Target, the spore protease YyaC from Peptoclostridium: MFGEKTQMVFRFAKSIKGAIDGKKRIVFACIGSDRSTGDSLGPLVGHMLSSRLRRYDEFEIVGTLKEPLHALNLDKFHQHYTASDCFVVAIDASLGRTDEVGRIVLRSGGLRPGAGVGKDIASVGNISIYGVVNVGSALGMENMVLQCTRLGLVYEMAEEITNIIATGIYISKSNNQAYLDMIETE

Starting minibinder, 66 residues: SMSKSEALKQLNQLLEELKAAKAAGRSIEEIDAILLRAFDVLVEYGDPNDDEPDGIYIEMLRIARQ

This is the structural model for those sequences.
Amino acid sequence: MFGEKTQMVFRFAKSIKGAIDGKKRIVFACIGSDRSTGDSLGPLVGHMLSSRLRRYDEFEIVGTLKEPLHALNLDKFHQHYTASDCFVVAIDASLGRTDEVGRIVLRSGGLRPGAGVGKDIASVGNISIYGVVNVGSALGMENMVLQCTRLGLVYEMAEEITNIIATGIYISKSNNQAYLDMIETE
Amino acid sequence: SMSKSEALKQLNQLLEELKAAKAAGRSIEEIDAILLRAFDVLVEYGDPNDDEPDGIYIEMLRIARQ
């Protein structure tokens, strides 16, 4: 039995396989800002992916440290990308329970940006990856919690998400039968 | 970018580390960490026309899954 991260690599590869085989544009919507450590997960992933995926033509990275994708410009993203023939992977930070802090979760379907702060914003993505960066608050203190989140944790999580994505892309583009068999069974 | 000989060397070292970890009964999480390090080597080498390094990694996956 594989550990969680190796399982997630194969599940991610399986999730994008159809888009890869169909030669679709694949867009990474890396949601967040550099205004708090907890909300920087997406932009950090976007920064790292911009380097790791530079050589490919079918991948587009939206949301970086220099040019964040956040609530104020999300309408433009929806106008440009959800109306086109592309496959969207959304990445965002979340708040959760104490025992969930540090977890990376892959979901089918999109995510609502800023869900950790209680905002009702339209869903983004055909699939999504979120990282639980800190504990949620029942007292409406989500912005303070995000501001106080340890950057070292967020950076480590960004590296892990980036590695899962880069490896999943590598596997999904391979013609090796052993990988294909593992995509089908994992 | 990593050379082929460097990739094979690192992957063979990680394969031996994996065998030792399995023989010692180390946790699924510890085995997973070795596999993730090997993923990094594969992605860094990443020659689409050469899957020899993949053969080593696929053997690692088979051992880890047992």

The binder's second helix lies against the target's N-terminal segment and the helix bearing Thr167 and Tyr170. Its third helix meets target Phe2, Phe10, Tyr179 and Met182. All structures and outcomes here are computed predictions, untested by experiment.

Each variant is compared with the template, the best design so far. Mutated residues belong to the binder, and the partners they touch belong to the target.

## Variant 1

Isoleucine 58 to histidine is paired with alanine 64 to tyrosine. Ile58 rests on Ala178 and Tyr179, and Ala64 on Phe2. After these mutations, predicted affinity is lower. Tyr64 adds a hydrogen bond to the Met1 backbone, but His58 shifts to Asn176, possibly giving up useful hydrophobic contact.

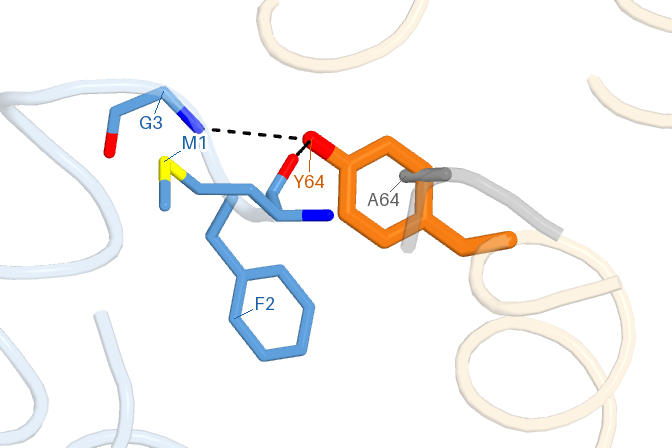
Alanine 64 to tyrosine near target Met1 and Phe2, with the old side chain gray, the new one orange and target residues blue. Dashes in these pictures mark polar contacts in a single prediction; the discussion ignores those that don't recur across predictions.

## Variant 2

Arginine 65 to valine replaces a residue that touches Phe2, bonds backbone to backbone with Met1 and forms a salt bridge with Glu186. The short version: likely worse binding. Valine keeps only the Phe2 contact, suggesting that the polar links contribute.

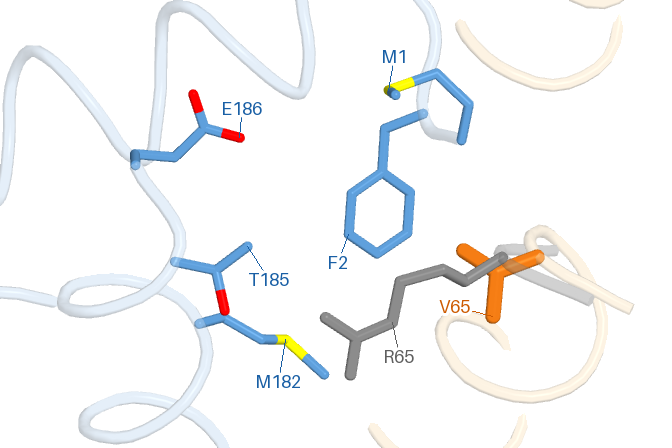
Arginine 65 to valine near target Met1, Phe2 and Glu186.

## Variant 3

This variant combines isoleucine 28 to glutamine, aspartate 32 to tryptophan and leucine 42 to proline. Ile28 touches Phe2 and Gly3, Asp32 hydrogen-bonds to Thr6 and the Lys5 and Thr6 backbone, and Leu42 touches Tyr170. Engineered into the template, the mutations are predicted to loosen binding greatly. No reliable complex emerges. Bulk at 32 and a helix-breaking proline are both plausible causes.

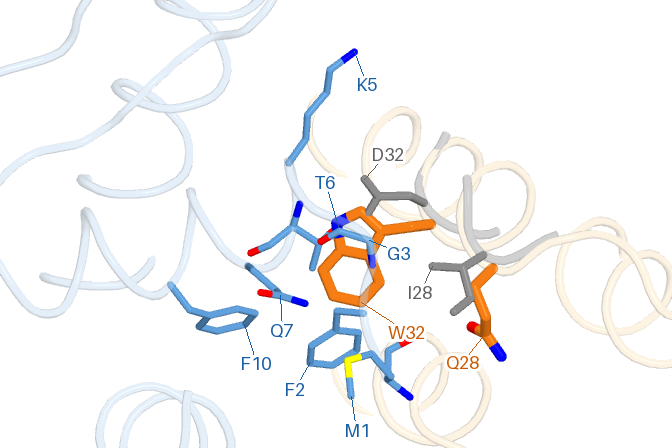
Aspartate 32 to tryptophan and isoleucine 28 to glutamine, overlaid on the template's pose near target Phe2, Gly3 and Thr6.

## Variant 4

Aspartate 32 to leucine alone changes the residue bonded to Lys5 and Thr6. Afterward, predicted affinity is much lower, and the binder's placement is uncertain. Backbone NH groups at the start of a helix lack partners within it. A carboxylate probably satisfies them here, which leucine cannot do.

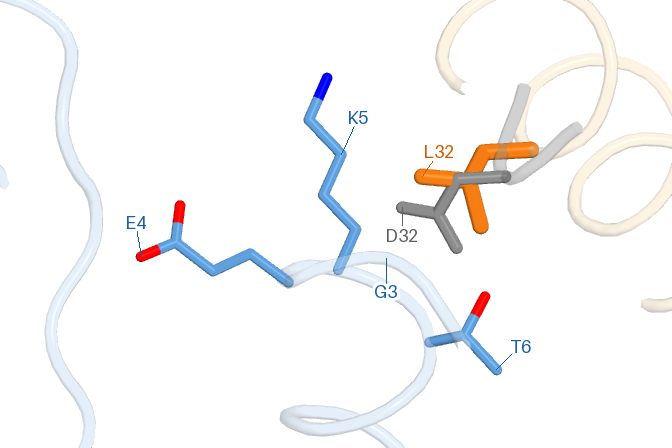
Aspartate 32 to leucine near target Gly3, Lys5 and Thr6.

## Variant 5

Leucine 36 to tyrosine, phenylalanine 39 to glutamine and alanine 64 to valine come together. Leu36 touches Lys5, Phe39 sits against Val9, Thr167 and Ile171, and Ala64 meets Phe2. In short, binding is likely better, and this becomes the template.

Tyr36 reaches Glu160 and Asn163 and hydrogen-bonds to the Glu159 backbone. Gln39 bonds to Thr6, Val64 to the Met1 backbone, and binder Asp40 to Asn163. The new polar network may explain the gain, though no mutation can be singled out.

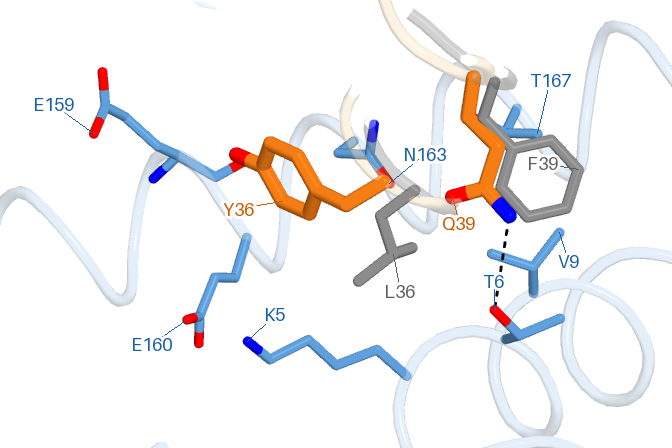
Phenylalanine 39 to glutamine and leucine 36 to tyrosine near target Thr6, Glu159, Asn163 and Thr167.

## Variant 6

Glutamine 39 to phenylalanine and valine 64 to alanine revert the residues bonded to Thr6 and Met1. Built into the template, the pair is expected to weaken binding sharply. Phe39 lies against Ala166, Thr167 and Tyr170, while binder Tyr36 loses its bond to Glu159. The tyrosine apparently needs support from at least one reverted position.

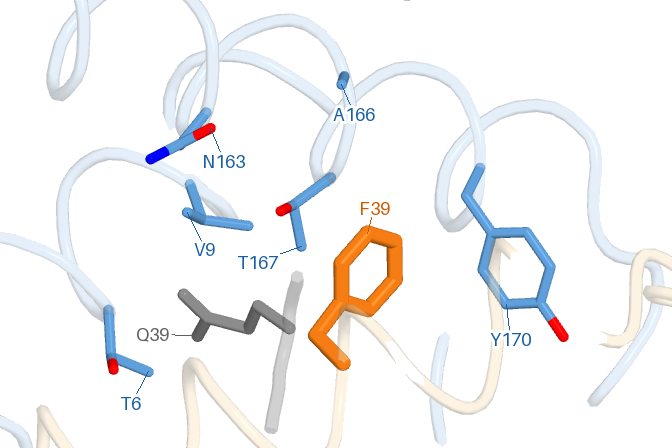
Glutamine 39 to phenylalanine near target Ala166, Thr167 and Tyr170.

## Variant 7

Glycine 46 to isoleucine alters a loop residue whose backbone bonds to Arg55. After this mutation, predicted affinity is about the same, and the template stays. Ile46 only grazes Arg55, and binder Gln39 loses its bond to Thr6, so neither bond seems essential.

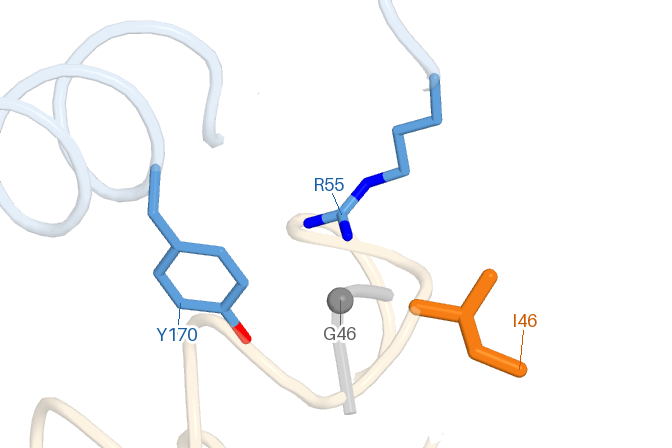
Glycine 46 to isoleucine near target Arg55 and Tyr170.

## Variant 8

The mutations are tyrosine 36 to histidine, aspartate 40 to glutamine and aspartate 54 to tyrosine. Tyr36 spans Lys5, Glu159, Glu160 and Asn163. Asp40 binds Arg52 and Asn163, and Asp54 hydrogen-bonds to Tyr170 and Tyr179. The short version: likely no change, so the template stands. His36 bonds to Asn163 and Gln40 loses the Arg52 salt bridge. Tyr54 spreads across Tyr170, Ile171, Ser174 and Asn176, perhaps offsetting the losses.

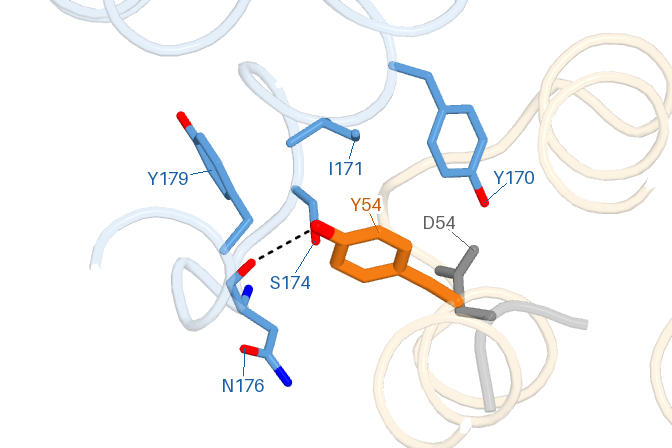
Aspartate 54 to tyrosine near target Tyr170, Ser174 and Asn176.

## Variant 9

Leucine 42 to glutamate, aspartate 54 to valine and isoleucine 58 to glutamate change residues that together cover Tyr170, Ala178 and Tyr179. Placed in the template, they are predicted to loosen binding severely. Glu42 bonds to Tyr170 and Glu58 to Asn176, but Val54 cannot bond to either tyrosine. Partly burying two new charges may add to the cost.

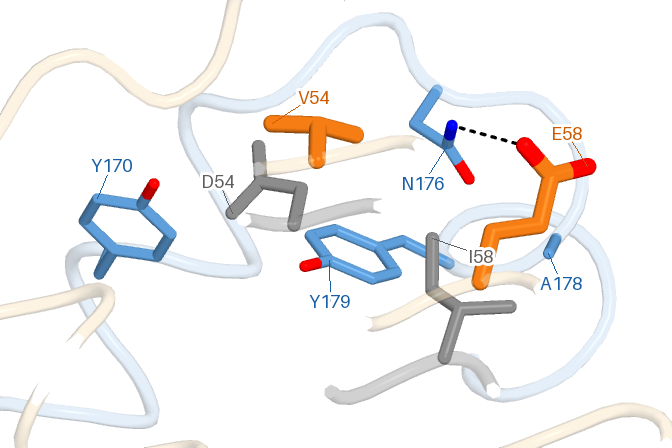
Aspartate 54 to valine and isoleucine 58 to glutamate near target Tyr170, Asn176 and Tyr179.

## Variant 10

Aspartate 32 to proline and tyrosine 36 to serine replace the residues holding the Lys5–Thr6 and Glu159–Asn163 regions. After both, computed affinity is far lower. Pro32 makes no lasting contact, and Ser36 bonds only to Lys5. The second helix probably loses two anchors at once.

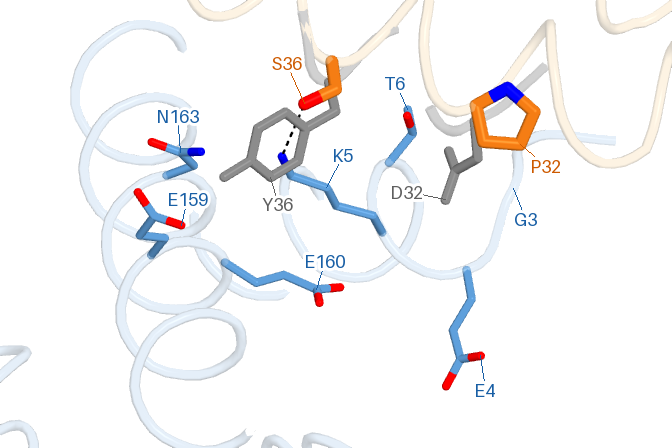
Tyrosine 36 to serine and aspartate 32 to proline near target Lys5, Thr6 and Glu159.

## Variant 11

Aspartate 32 to glutamate accompanies isoleucine 58 to leucine, at the contacts with Lys5 and Thr6 and with Ala178 and Tyr179. In brief, binding is likely better, and both enter the template. Glu32 bonds to Thr6 and to the Gly3 and Thr6 backbone, while Leu58 adds Met182 to its partners. Each keeps its chemistry with a different reach, and either could account for the gain.

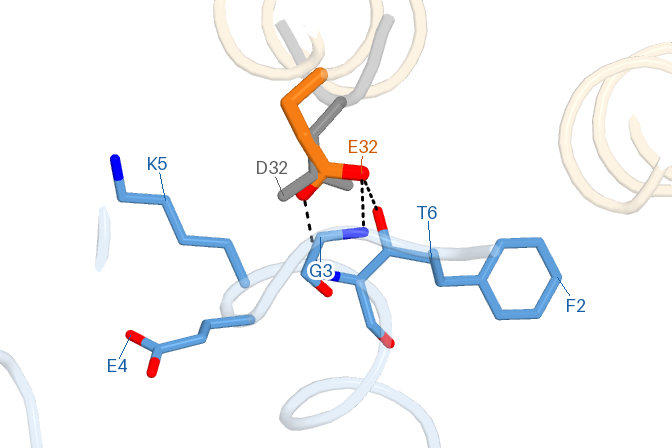
Aspartate 32 to glutamate near target Gly3, Lys5 and Thr6.

## Variant 12

Glutamine 10 to arginine changes a first-helix residue with no lasting target contact. In the template, it is predicted to leave binding about the same and is not retained. Arginine also stays clear of the target, which probably explains the indifference.

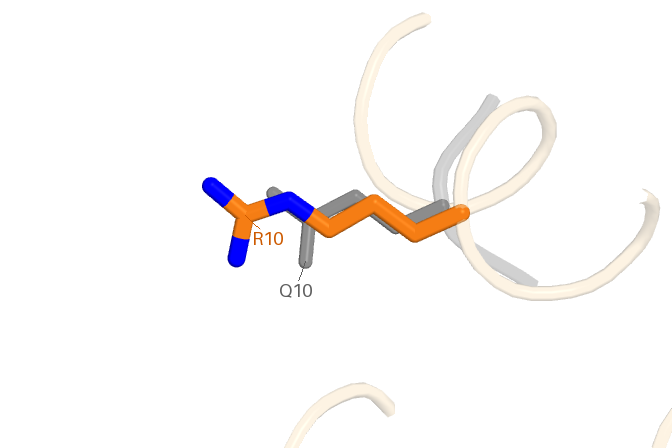
Glutamine 10 to arginine, with no target residue close enough to draw.

## Variant 13

Leucine 42 to lysine is combined with valine 43 to tyrosine. Leu42 touches Tyr170, and Val43 touches Ala166 and Thr167. After these mutations, predicted affinity is much lower. Lys42 bonds to Tyr170, while Tyr43 turns toward Arg52 and Arg55. Binder Glu32 loses its bond to the Thr6 backbone, hinting that the helix is displaced.

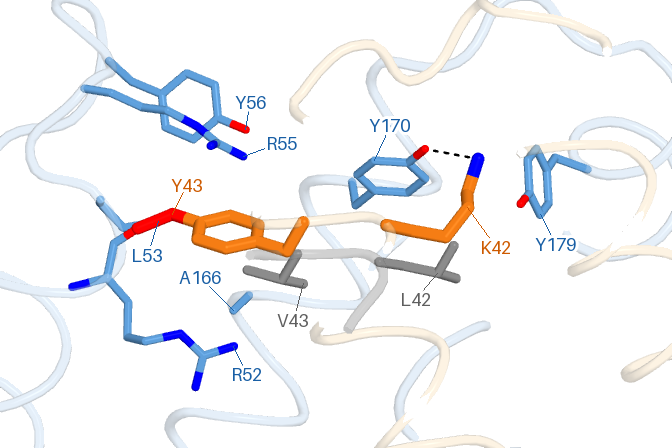
Valine 43 to tyrosine and leucine 42 to lysine near target Arg52, Arg55 and Tyr170.

## Variant 14

This variant carries leucine 35 to glutamate, glutamine 39 to aspartate and glutamate 44 to glutamine. The old residues meet Thr6, Thr167 and Arg55, respectively. The short version: likely far worse binding. No dependable pose is found, possibly because two carboxylates now face uncharged threonines.

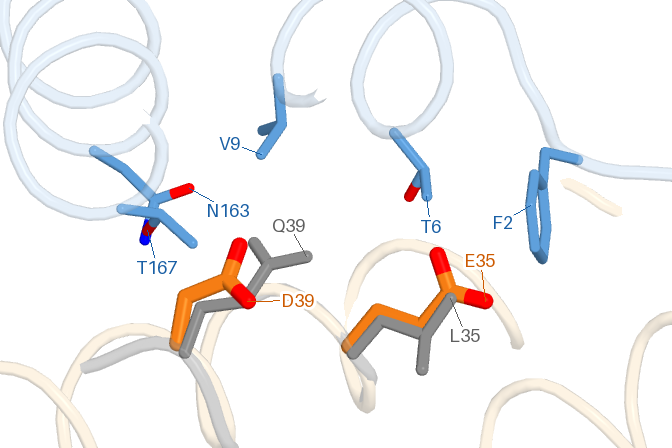
Glutamine 39 to aspartate and leucine 35 to glutamate, overlaid on the template's pose near target Thr6 and Thr167.

## Variant 15

Glutamine 39 to phenylalanine alone changes a residue that now touches only Thr167. Engineered into the template, it is predicted to loosen binding greatly. The ring still meets Thr167, but binder Tyr36 and Asp40 lose their bonds to Glu159 and Asn163. Glutamine's value may lie in letting these neighbors settle.

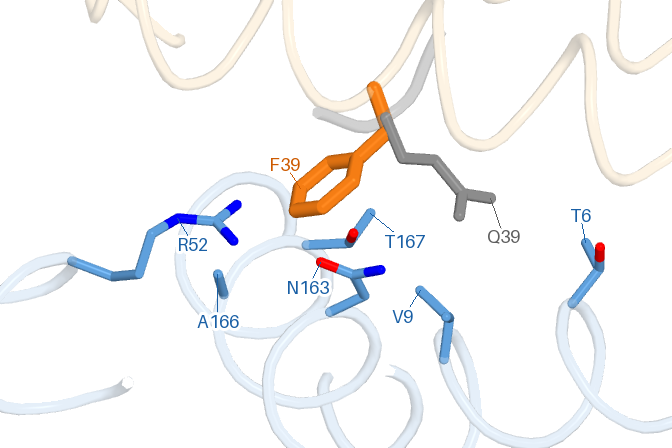
Glutamine 39 to phenylalanine near target Asn163 and Thr167.

## Variant 16

Aspartate 47 to tyrosine joins leucine 61 to arginine. The Asp47 backbone bonds to Tyr170, and Leu61 nestles among Phe2, Phe10 and Met182. With both, expected affinity is far lower. Tyr47 hardly reaches Tyr170, and Arg61 loses Phe2. A charge in this hydrophobic cluster is a plausible cause.

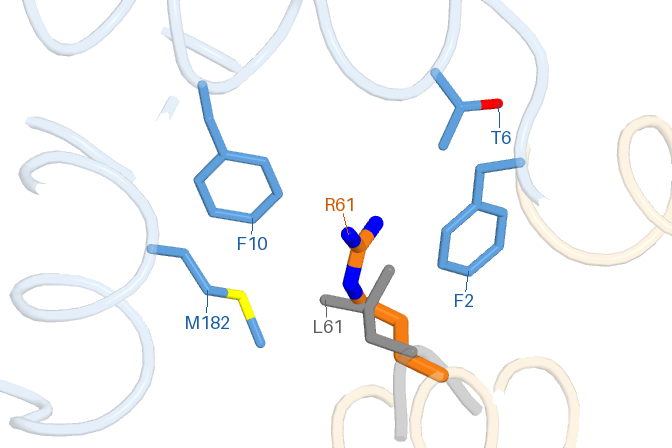
Leucine 61 to arginine near target Phe2, Phe10 and Met182.

## Variant 17

Glutamate 32 to leucine, glutamine 39 to alanine and leucine 58 to valine alter the contacts with Gly3 and Thr6, with Thr167, and with Ala178, Tyr179 and Met182. In short, binding is likely much worse. Leu32 makes no hydrogen bonds, Ala39 scarcely meets Thr167, and Val58 falls short of Met182. Given variant 4, the lost carboxylate probably contributes.

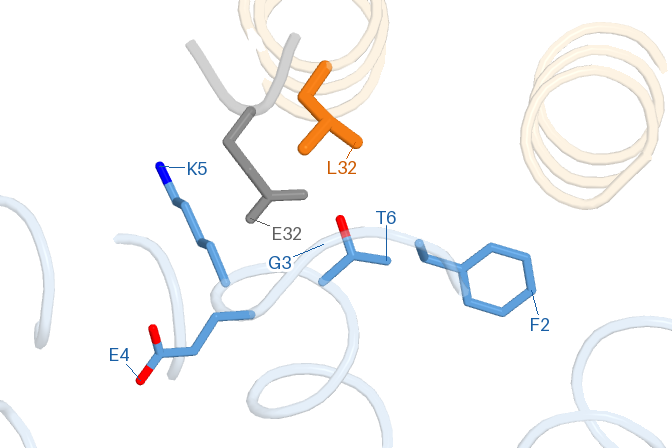
Glutamate 32 to leucine near target Gly3 and Thr6.

## Variant 18

Aspartate 54 to asparagine changes the residue bonded to Tyr170 and Tyr179. Introduced into the template, it is predicted to tighten binding and is kept. Asn54 preserves both bonds, while binder Asn49 gains contact with Asn175 and binder Asp51 bonds to Asn176. A neutral amide may be cheaper to bury between the rings.

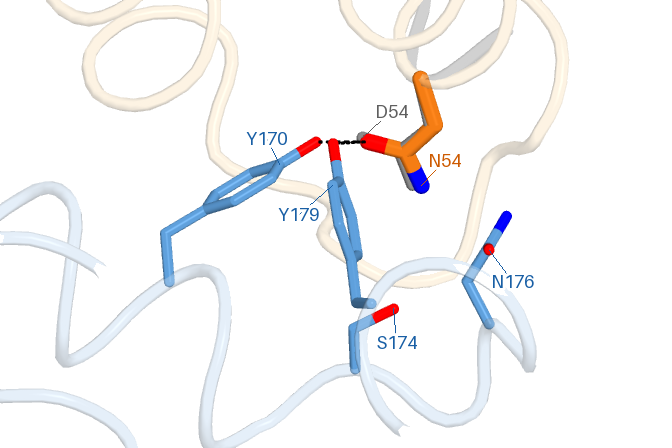
Aspartate 54 to asparagine near target Tyr170, Asn176 and Tyr179.

## The resulting interface

Variant 18 is the best design overall, with a confidently modelled interface and predicted binding far better than at the start. It carries Glu32, Tyr36, Gln39, Asn54, Leu58 and Val64.

Its sequence: SMSKSEALKQLNQLLEELKAAKAAGRSIEEIEAILYRAQDVLVEYGDPNDDEPNGIYLEMLRIVRQ

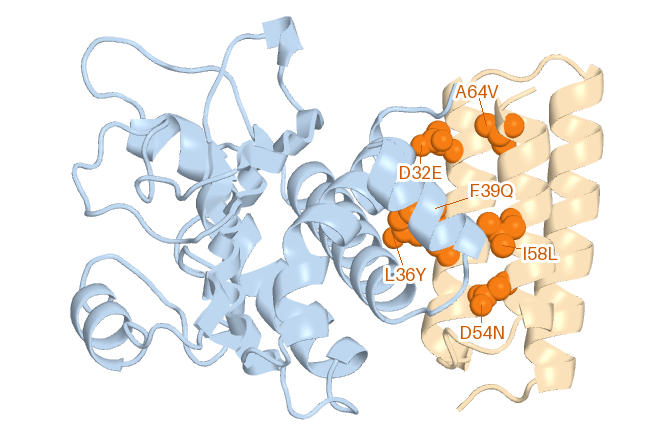
The final complex, with the target pale blue, the binder pale orange and side chains that differ from the start as orange spheres.

The predictions favor a polar face on the binder's second helix: a carboxylate at 32 for target Gly3 and Thr6, tyrosine at 36 reaching Glu159 and Asn163, and glutamine at 39 beside Thr167. On the third helix, they favor asparagine at 54 between target Tyr170 and Tyr179, leucines at 58 and 61 against the patch around Met182, and arginine over valine at 65.

They most clearly disfavor leucine at 32 and, with Tyr36 present, phenylalanine at 39. On the weaker evidence of combined mutations, they also argue against charges at 35, 39, 42, 58 and 61, a large ring at 43, and proline within the second helix.